Fitting a minibinder to a cyclic nucleotide-binding domain

A helical surface that mixes greasy and charged side chains poses a chemical problem: a binder must shield the hydrocarbon from water without stranding polar groups or crowding its partner. Here that surface belongs to a cyclic nucleotide-binding domain-containing protein from Gammaproteobacteria. All structures and binding effects below are model predictions, and experiments might show something different.

Target sequence: MDEQRIDLLMQVPVFGAIRKDIIARLVEKAPLIQVQQGDYLFHEGDKGTSMYIIESGRMSVIKHWDGDKYLLKQLSQGDCIGEMALFDFFPRSASIISTEKTELIEITAEDLLNIYHRDLEQFTLLQMNLGREVTRRLRNADERLFEKRMQTSIDGDEVSFHPYIEIKEIQH

Starting sequence of the 82-residue minibinder: DDDDDDEREEIKRLLKQLIAITLAAFGPHDDVDPDDWEEFAEDMAEILEEADKAKDNEELIDAAEDFLAALARFVDKIRRRR

In silico complex, binder last:
């Protein structure tokens, strides 16, 4: 159980090159989060600081507009929700609903900050992974703009591309 | 158009927040020489200003790459002290 969760987290890009013992401590503290089919993990507009990794199940990212629902993307095992959560001050930009029973690993901003106190090198490596994600999003934004102009089609699918990041009081 | 400017500003804000939180979280630490910490803090402040002044995605990418380079140097300093 914990070994499978550790192996899952080790494959998530945010935790690239992070030592296994650090990941094990995150898993040890992580609550079991279960979301039943049809239930929401969170709603558009909610405040939240946690990131989540889908351990099993299936979820949909949806936005509500004028009474209608719009599907932005589907998520499954190994997908990460809100990986910039430590730094996100914005409300959730979309709703996340389970389309089947889903189990998630929740990692809080406090959990990530505790890595700092235990191992500065590992926390610095984590920050590098987040910086690489920001760089990737900047490059993808340029590519999407170019494709949009070439195809003359506009779709809002990429609007919710960035995760929620809440910058809370980060104490040493 | 407007979507492009909004997305760029959002990613710019995320980068600035990441740099600022890194600086705040990384306060003086036993694993690193105080002079190395001060150098790192100065690098972060300069990179934060670079990101703030950035006018397009190319300049934001430059700031993000400077951030990554500063972190890599800092990791090297931590490793040498161990």
């Amino acid at each position: 159980m914990d070994e499978q969760r550790i192996d899952l987290l080790m494959q998530v890009p945010v935790f690239g090159a992070i030592r296994k013992d650090i990941i094990a401590r995150l898993v040890e503290k992580a609550p079991l989060i279960q979301v039943q089919q049809g239930d929401y993990l969170f709603h558009e507009g909610d405040k939240g600081t946690s990131m989540y990794i889908i351990e099993s199940g299936r979820m949909s990212v949806i936005k509500h507009w004028d009474g209608d629902k719009y599907l932005l993307k589907q998520l499954s095992q190994g997908d990460c929700i809100g990986e910039m959560a430590l730094f996100d001050f914005f409300p959730r930009s979309a709703s996340i609903i389970s389309t089947e029973k889903t189990e998630l690993i929740e990692i809080t901003a406090e959990d990530l900050l505790n890595i700092y106190h235990r191992d500065l090198e590992q926390f610095t490596l984590l920050q590098m992974n987040l910086g690489r994600e920001v760089t990737r999003r900047l490059r993808n934004a340029d590519e999407r703009l170019f494709e949009k102009r070439m195809q003359t089609s506009i779709d809002g699918d990429e609007v919710s591309f960035h995760p929620y990041i809440e910058i809370k009081e980060i104490q040493h | 158009d407007d979507d492009d400017d909004d997305e760029r500003e959002e990613i710019k804000r995320l980068l600035k927040q990441l740099i600022a939180i890194t600086l705040a979280a990384f306060g003086p630490h036993d694993d690193v020489d105080p002079d190395d910490w001060e150098e790192f803090a100065e690098d972060m402040a300069e990179i934060l200003e670079e990101a703030d002044k950035a006018k397009d995605n190319e300049e934001l990418i430059d700031a993000a790459e400077d951030f990554l380079a500063a972190l890599a140097r800092f990791v090297d300093k931590i490793r040498r002290r161990r």

The binder meets the target mainly through its first and third helices. Each step mutates the reference, meaning the best design so far, and is judged against it. The starting design is the first reference.

Step 1. How does binding shift, if at all, with G27F and L71Y?

Result: Predicted binding shifts sharply downward. In the reference, Gly27 of the first helix makes a backbone hydrogen bond to target Tyr116, and Leu71 of the third lies against target Thr124, Gln127 and Met128. Either ring might crowd its site, but the mutant has no reliable modelled placement to inspect.

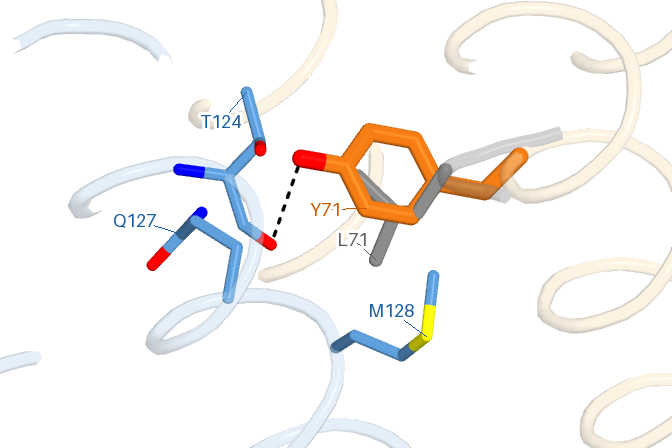
L71Y beside target Thr124, Gln127 and Met128, with the old side chain gray, the new one orange and target residues blue. Only one of the repeated predictions is pictured each time, with dashes for its possible hydrogen bonds; the discussion ignores those that don't recur across predictions.

Step 2. How would L14F, I21V and A64I change engagement with the target?

Result: They greatly weaken predicted engagement. In the first helix, Phe14 reaches target Met84, Phe87, Leu130 and Val134, while Val21 stays on Phe87. Ile64, in the third, meets target Gly131 and Val134. Yet binder Leu15 loses Val134, so the added bulk may displace existing packing.

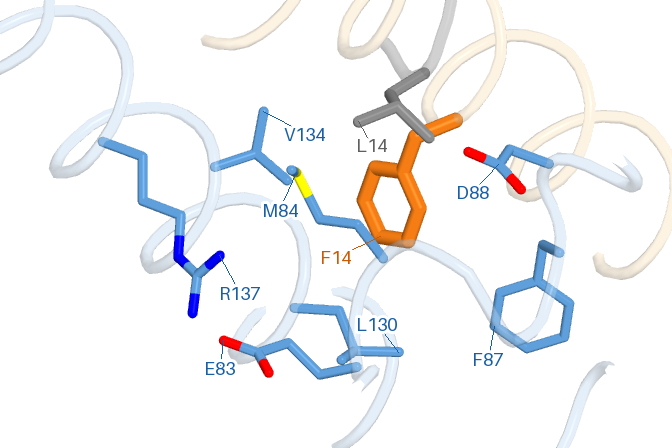
L14F among target Met84, Phe87, Leu130 and Val134.

Step 3. Is the variant with L18T and N57K a gain, a loss or neutral?

Result: A large predicted loss. Leu18 normally covers target Phe87 and Leu130, and Asn57, in the third helix, hydrogen-bonds to target Asp142. Small, polar threonine plausibly covers that greasy patch poorly, though the mutant's placement is too uncertain to confirm this.

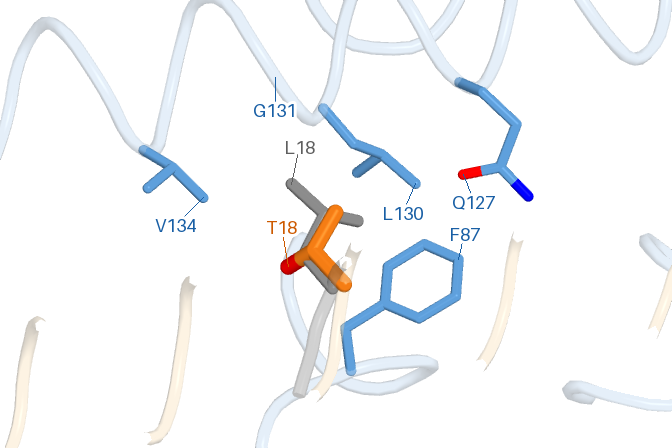
L18T near target Phe87, Leu130 and Val134.

Step 4. Are A25M and E58R likely to improve, impair or maintain binding?

Result: They are predicted to improve it, and both enter the reference. Met25, late in the first helix, keeps alanine's backbone hydrogen bond to target Tyr116 and adds packing against Leu113, Tyr116 and Phe123. That extra burial may help, since binder position 58 has no lasting target contact with either charge.

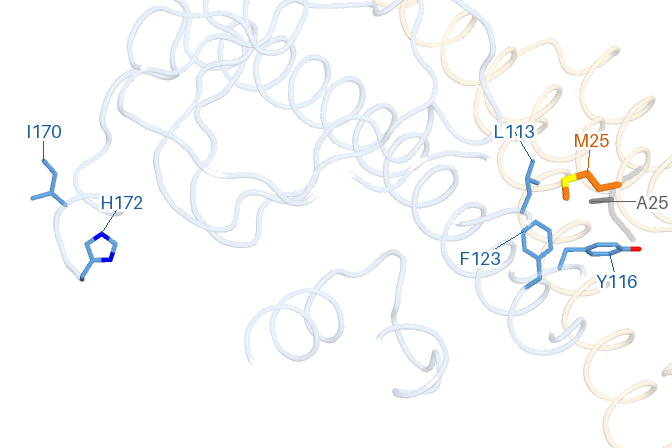
A25M beside target Leu113, Tyr116 and Phe123.

Step 5. What impact do L18I and R58Y have on binding strength?

Result: Predicted strength decreases. Ile18 only grazes target Phe87 and loses Leu130, while Tyr58 just brushes target Asp142. Isoleucine, like threonine, branches close to the backbone, which suggests that this patch needs leucine's shape as well as its greasiness.

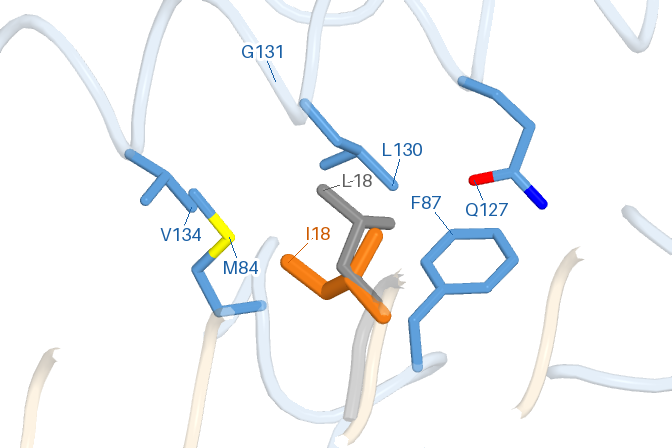
L18I near target Phe87, Leu130 and Val134.

Step 6. Is the variant with I11L, I61T and L68V an improvement or a regression?

Result: Neither; it is predicted to perform on par, so the reference stands. Leu11 keeps isoleucine's contacts with target Arg137 and Leu138. In the third helix, Thr61 loosens on target Leu138 and Arg139, and Val68 gives up Met128. Binder Asn57 and Ala72 pick up Leu138 and Met128 respectively, perhaps compensating.

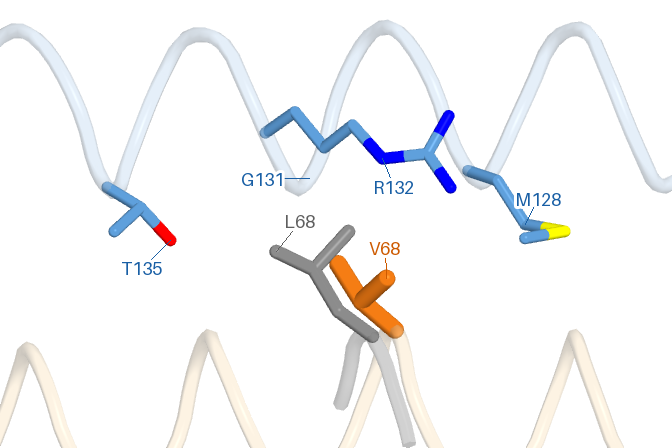
L68V beside target Met128, Gly131 and Arg132.

Step 7. Which way, if any, does binding shift with Q17S and A72V?

Result: It shifts downward in the prediction. Gln17, in the first helix, rests on target Asp88, which serine scarcely reaches. Val72 packs more fully on target Met128 than alanine does. The lost reach may outweigh that gain, although the effects are not separated.

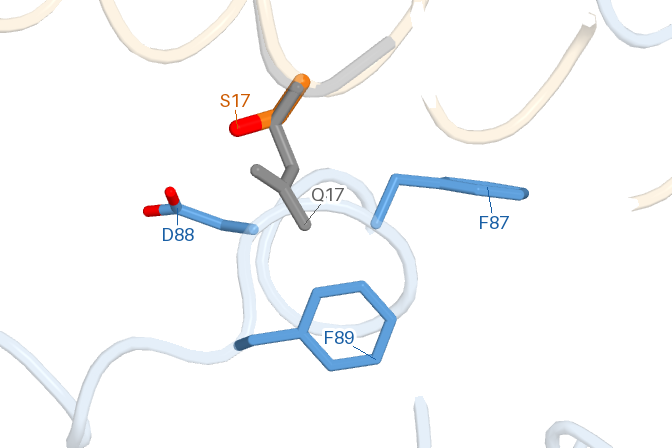
Q17S beside target Phe87, Asp88 and Phe89.

Step 8. How would I11F and F67W affect engagement?

Result: Predicted engagement is much weaker. Phe11 adds target Ala141 to its neighbours, and Trp67 still faces target Gly131. However, binder Leu15 loses Val134 and Leu18 loses Leu130, as though the larger rings prop the surfaces apart.

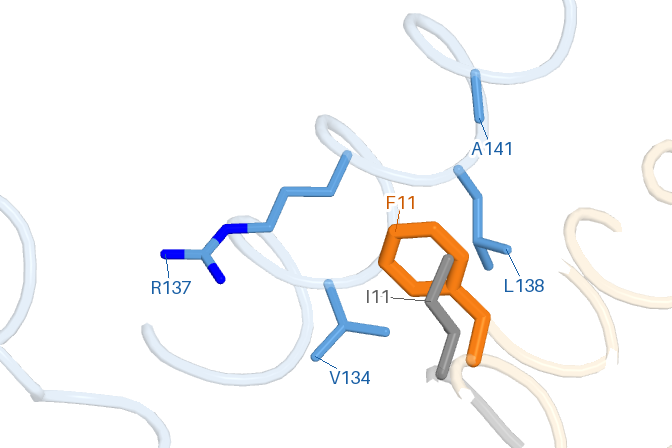
I11F among target Val134, Arg137, Leu138 and Ala141.

Step 9. Do N57E and L71S amount to a gain, a loss or a neutral change?

Result: Neutral in the prediction, and neither is kept. Glu57 replaces a hydrogen bond to target Asp142 with a like-charge encounter, and Ser71 retains only target Met128. Both look costly. A new salt bridge from binder Asp4 to target Lys148 may offset them, but the contacts do not fully explain the tolerance.

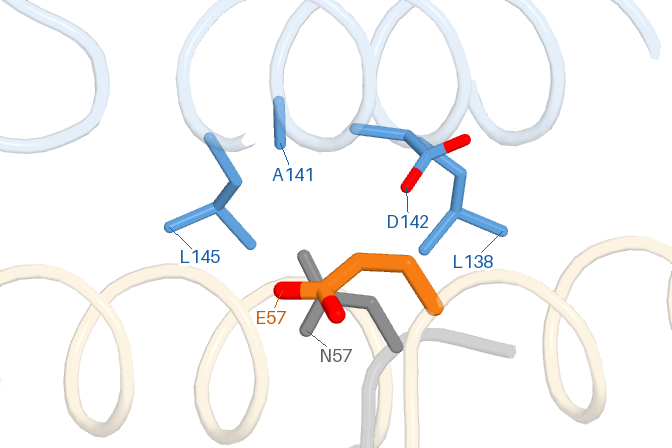
N57E near target Leu138, Asp142 and Leu145.

Step 10. Should T22N and M25T improve, impair or maintain binding?

Result: Binding is expected to improve, and both are carried forward. Asn22, in the first helix, preserves threonine's hydrogen bond to target Gln127. Thr25 gives up methionine's steady contacts, while binder Phe26 moves from target Leu120 to Leu113. The contacts leave the gain unexplained, but methionine's bulk appears dispensable.

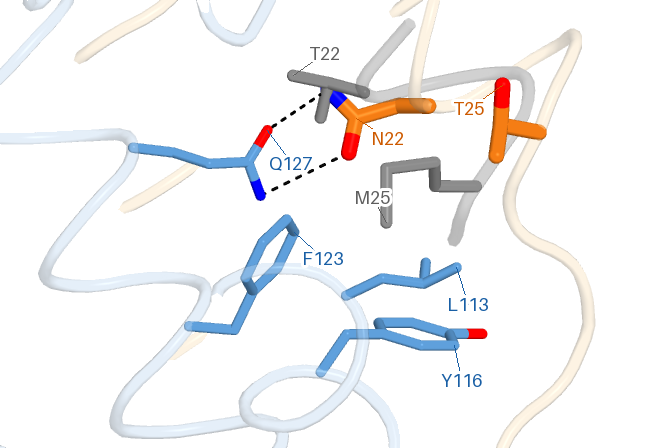
M25T and T22N near target Leu113, Tyr116, Phe123 and Gln127.

Step 11. What do D6V and N57F do to binding strength?

Result: Predicted strength increases, and both join the reference. Asn57 touches only target Asp142, whereas Phe57 spreads across Leu138, Ala141, Asp142 and Leu145. Binder position 6 makes no stable contact before or after, so the ring's coverage of this largely nonpolar patch is the likelier cause.

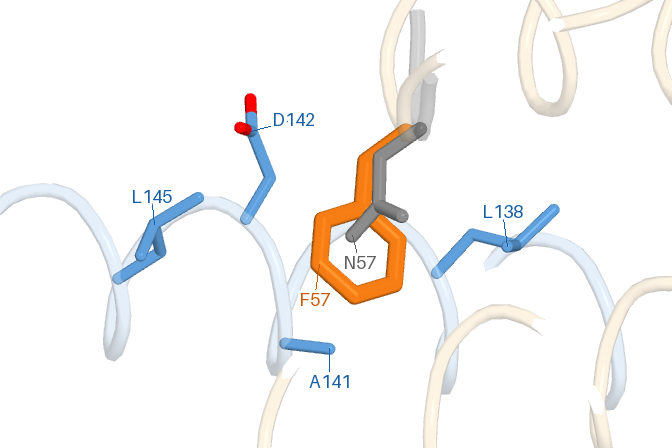
N57F against target Leu138, Ala141, Asp142 and Leu145.

Step 12. Do F26L and P28R bring an improvement or a regression?

Result: Neither; predicted binding is about level, and the reference stays. At the end of the first helix, Leu26 keeps target Phe123 but releases Leu113 and Tyr116. Arg28, like proline, only skims Tyr116. Backbone bonding to Tyr116 passes from binder Gly27 to Thr25 and His29, suggesting an adaptable corner.

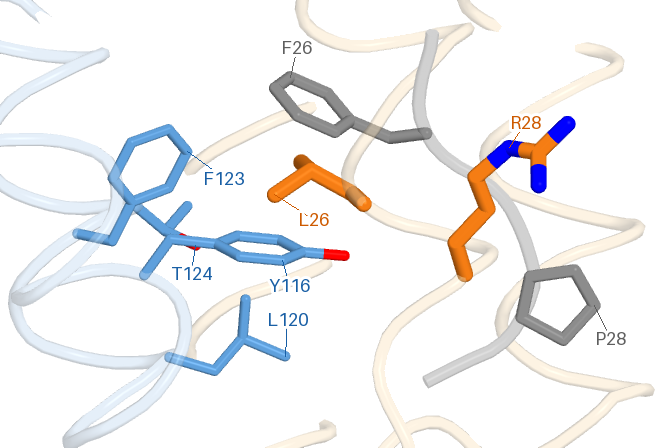
F26L and P28R near target Tyr116 and Phe123, with the old binder overlaid on the new pose.

Step 13. How does binding shift, if at all, with F26L and L71Y?

Result: Predicted binding falls steeply. Leu26 contacts target Tyr116 and Phe123, and Tyr71 keeps leucine's partners, target Thr124, Gln127 and Met128. Since F26L is tolerated in step 12, and L71Y also features in step 1, tyrosine is the main suspect. It may be too bulky, though the contacts alone do not show this.

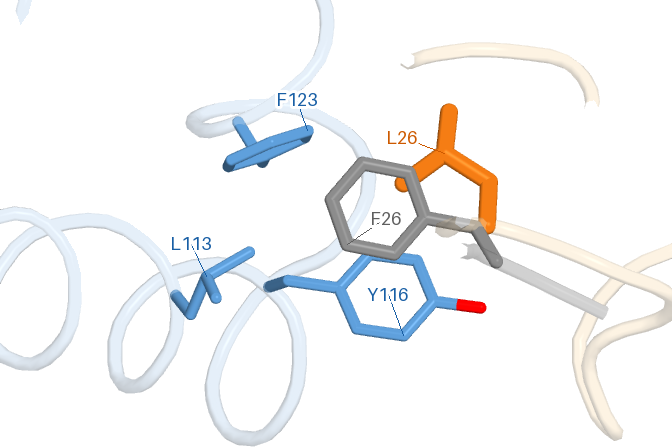
F26L beside target Leu113, Tyr116 and Phe123.

Step 14. How would I21Y, F26H and P28A alter engagement?

Result: They strengthen predicted engagement, and all enter the reference. Tyr21 extends from target Phe87 to Phe123 and Gln127. His26 trades target Leu113 and Tyr116 for Leu120, keeps Phe123 and hydrogen-bonds to Thr124. Ala28 remains marginal, while binder Thr25 settles onto target Tyr116. Rings with polar groups seem suited to this mixed surface, though no mutation earns the credit alone.

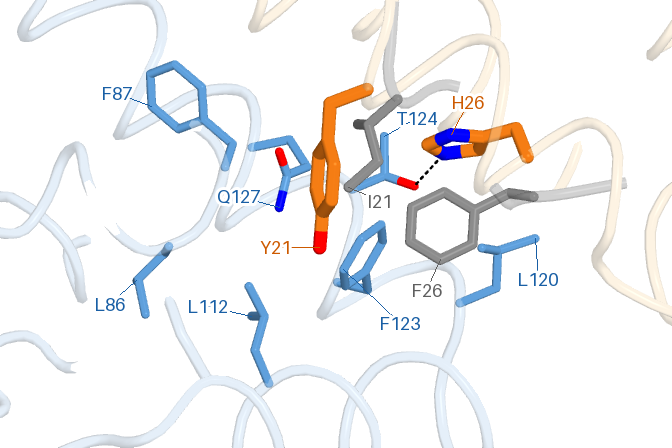
F26H and I21Y among target Phe87, Leu120, Phe123, Thr124 and Gln127.

Step 15. Is the variant with T25M, I61T and L68V a gain, a loss or neutral?

Result: It is predicted to be neutral and is set aside. Met25 matches threonine's contacts with target Tyr116 and Phe123. Thr61 again loosens on target Leu138 and Arg139, and Val68 again loses Met128. As in step 6, these third-helix positions appear to tolerate trimming.

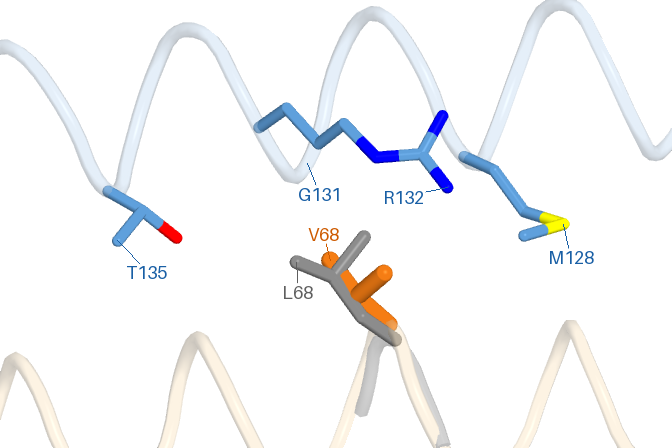
L68V near target Met128, Gly131, Arg132 and Thr135.

Step 16. Are I11L and D33H likely to improve, impair or maintain binding?

Result: They maintain predicted binding, leaving the reference unchanged. Leu11 holds target Arg137 and Leu138 as isoleucine does, so either aliphatic shape seems to fit. Binder position 33 lies in a loop, with no persistent target contact as aspartate or histidine.

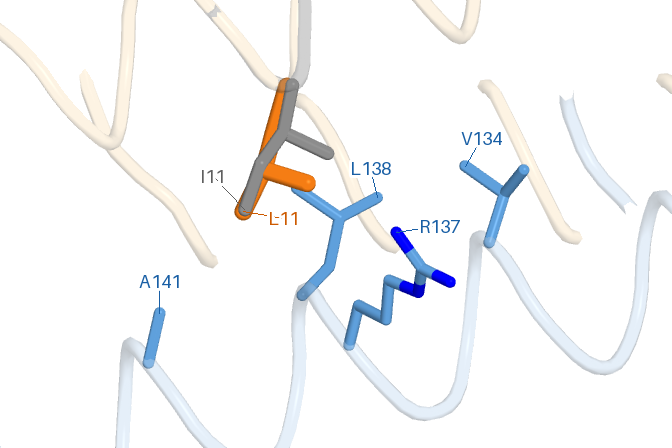
I11L beside target Arg137 and Leu138.

Step 17. What is the impact of D1E and T25S on binding strength?

Result: Predicted strength is essentially unaffected, and neither is adopted. Either acid at the binder's tip only grazes target Lys148. Ser25 keeps the packing on target Tyr116 and Phe123 and the hydrogen bond to Tyr116, which comes from the backbone and so needs no particular side chain.

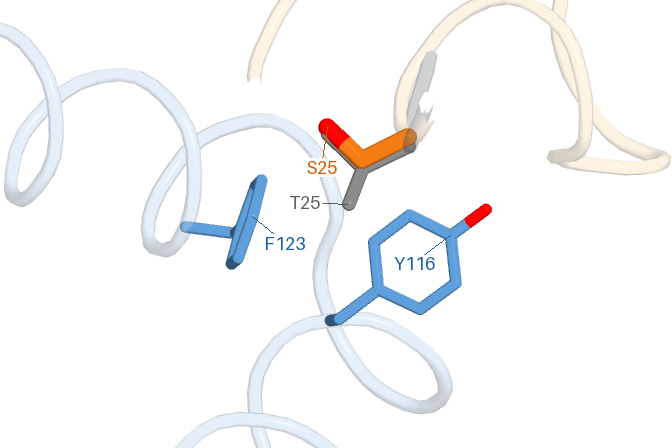
T25S beside target Tyr116 and Phe123.

Step 18. Is the variant with L15M and A64L an improvement or a regression?

Result: A predicted regression. Met15 loses leucine's hold on target Val134. Leu64 presses onto target Val134, Thr135 and Leu138, where alanine makes only slight contact, and binder Leu14 also loses Val134. As in step 2, enlarging position 64 may push its neighbours aside.

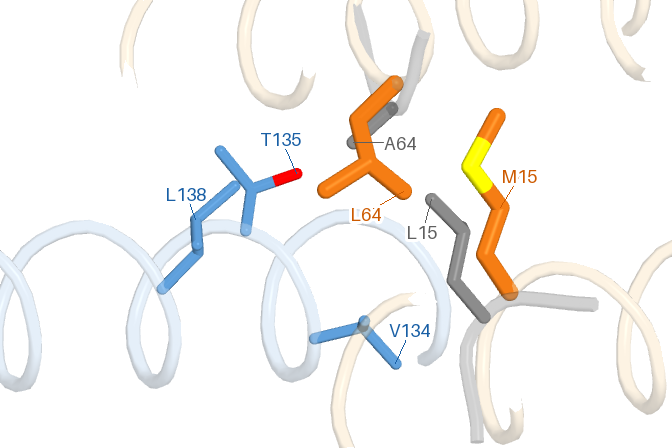
A64L and L15M around target Val134, Thr135 and Leu138.

The best design overall is the reference from step 14. It carries D6V, I21Y, T22N, A25T, F26H, P28A, N57F and E58R, has a confidently modelled interface and is predicted to bind far better than the start.

Final sequence: DDDDDVEREEIKRLLKQLIAYNLATHGAHDDVDPDDWEEFAEDMAEILEEADKAKDFRELIDAAEDFLAALARFVDKIRRRR

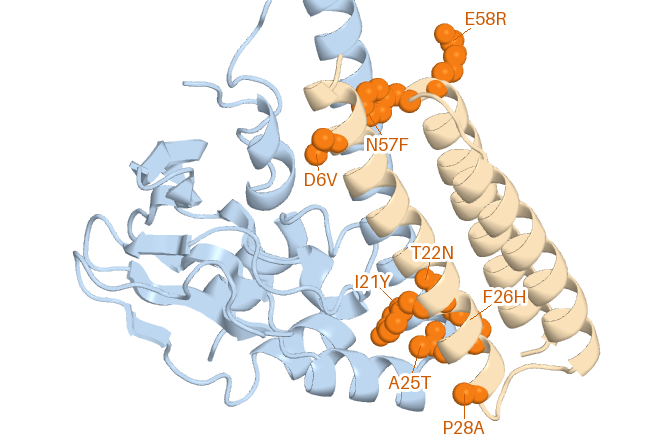
The final complex, with the target pale blue, the binder pale orange and side chains that differ from the start as orange spheres.

What does this target want? With the caution that mutations are always tested in groups, the predictions favor a closely fitted aliphatic centre: isoleucine or leucine at binder position 11 against target Arg137 and Leu138, Leu14 and Leu15 against Val134, and Leu18 against Phe87 and Leu130. They favor rings toward the ends, with Phe57 over the target's Leu138 to Leu145 patch, and Tyr21 and His26 around target Phe123.

The favored polar contacts join binder Gln17 to the backbone of target Phe87, Asn22 to Gln127, His26 to Thr124 and the backbone at position 25 to Tyr116. Around the rim, the model pairs binder Asp4, Glu7 and Glu65 with target Lys148, Arg144 and Arg139, and binder Arg13, Arg79 and Arg82 with target Asp88, Glu121 and Asp119, although these bridges are not directly tested.

Binder positions 25, 61 and 68 allow some latitude. The predictions argue against threonine or isoleucine at 18, enlarging Ala64 and tyrosine at 71, and more tentatively against shortening Gln17 or placing larger rings at 11, 14 and 67. Added bulk is favored only where the existing packing appears to have room for it.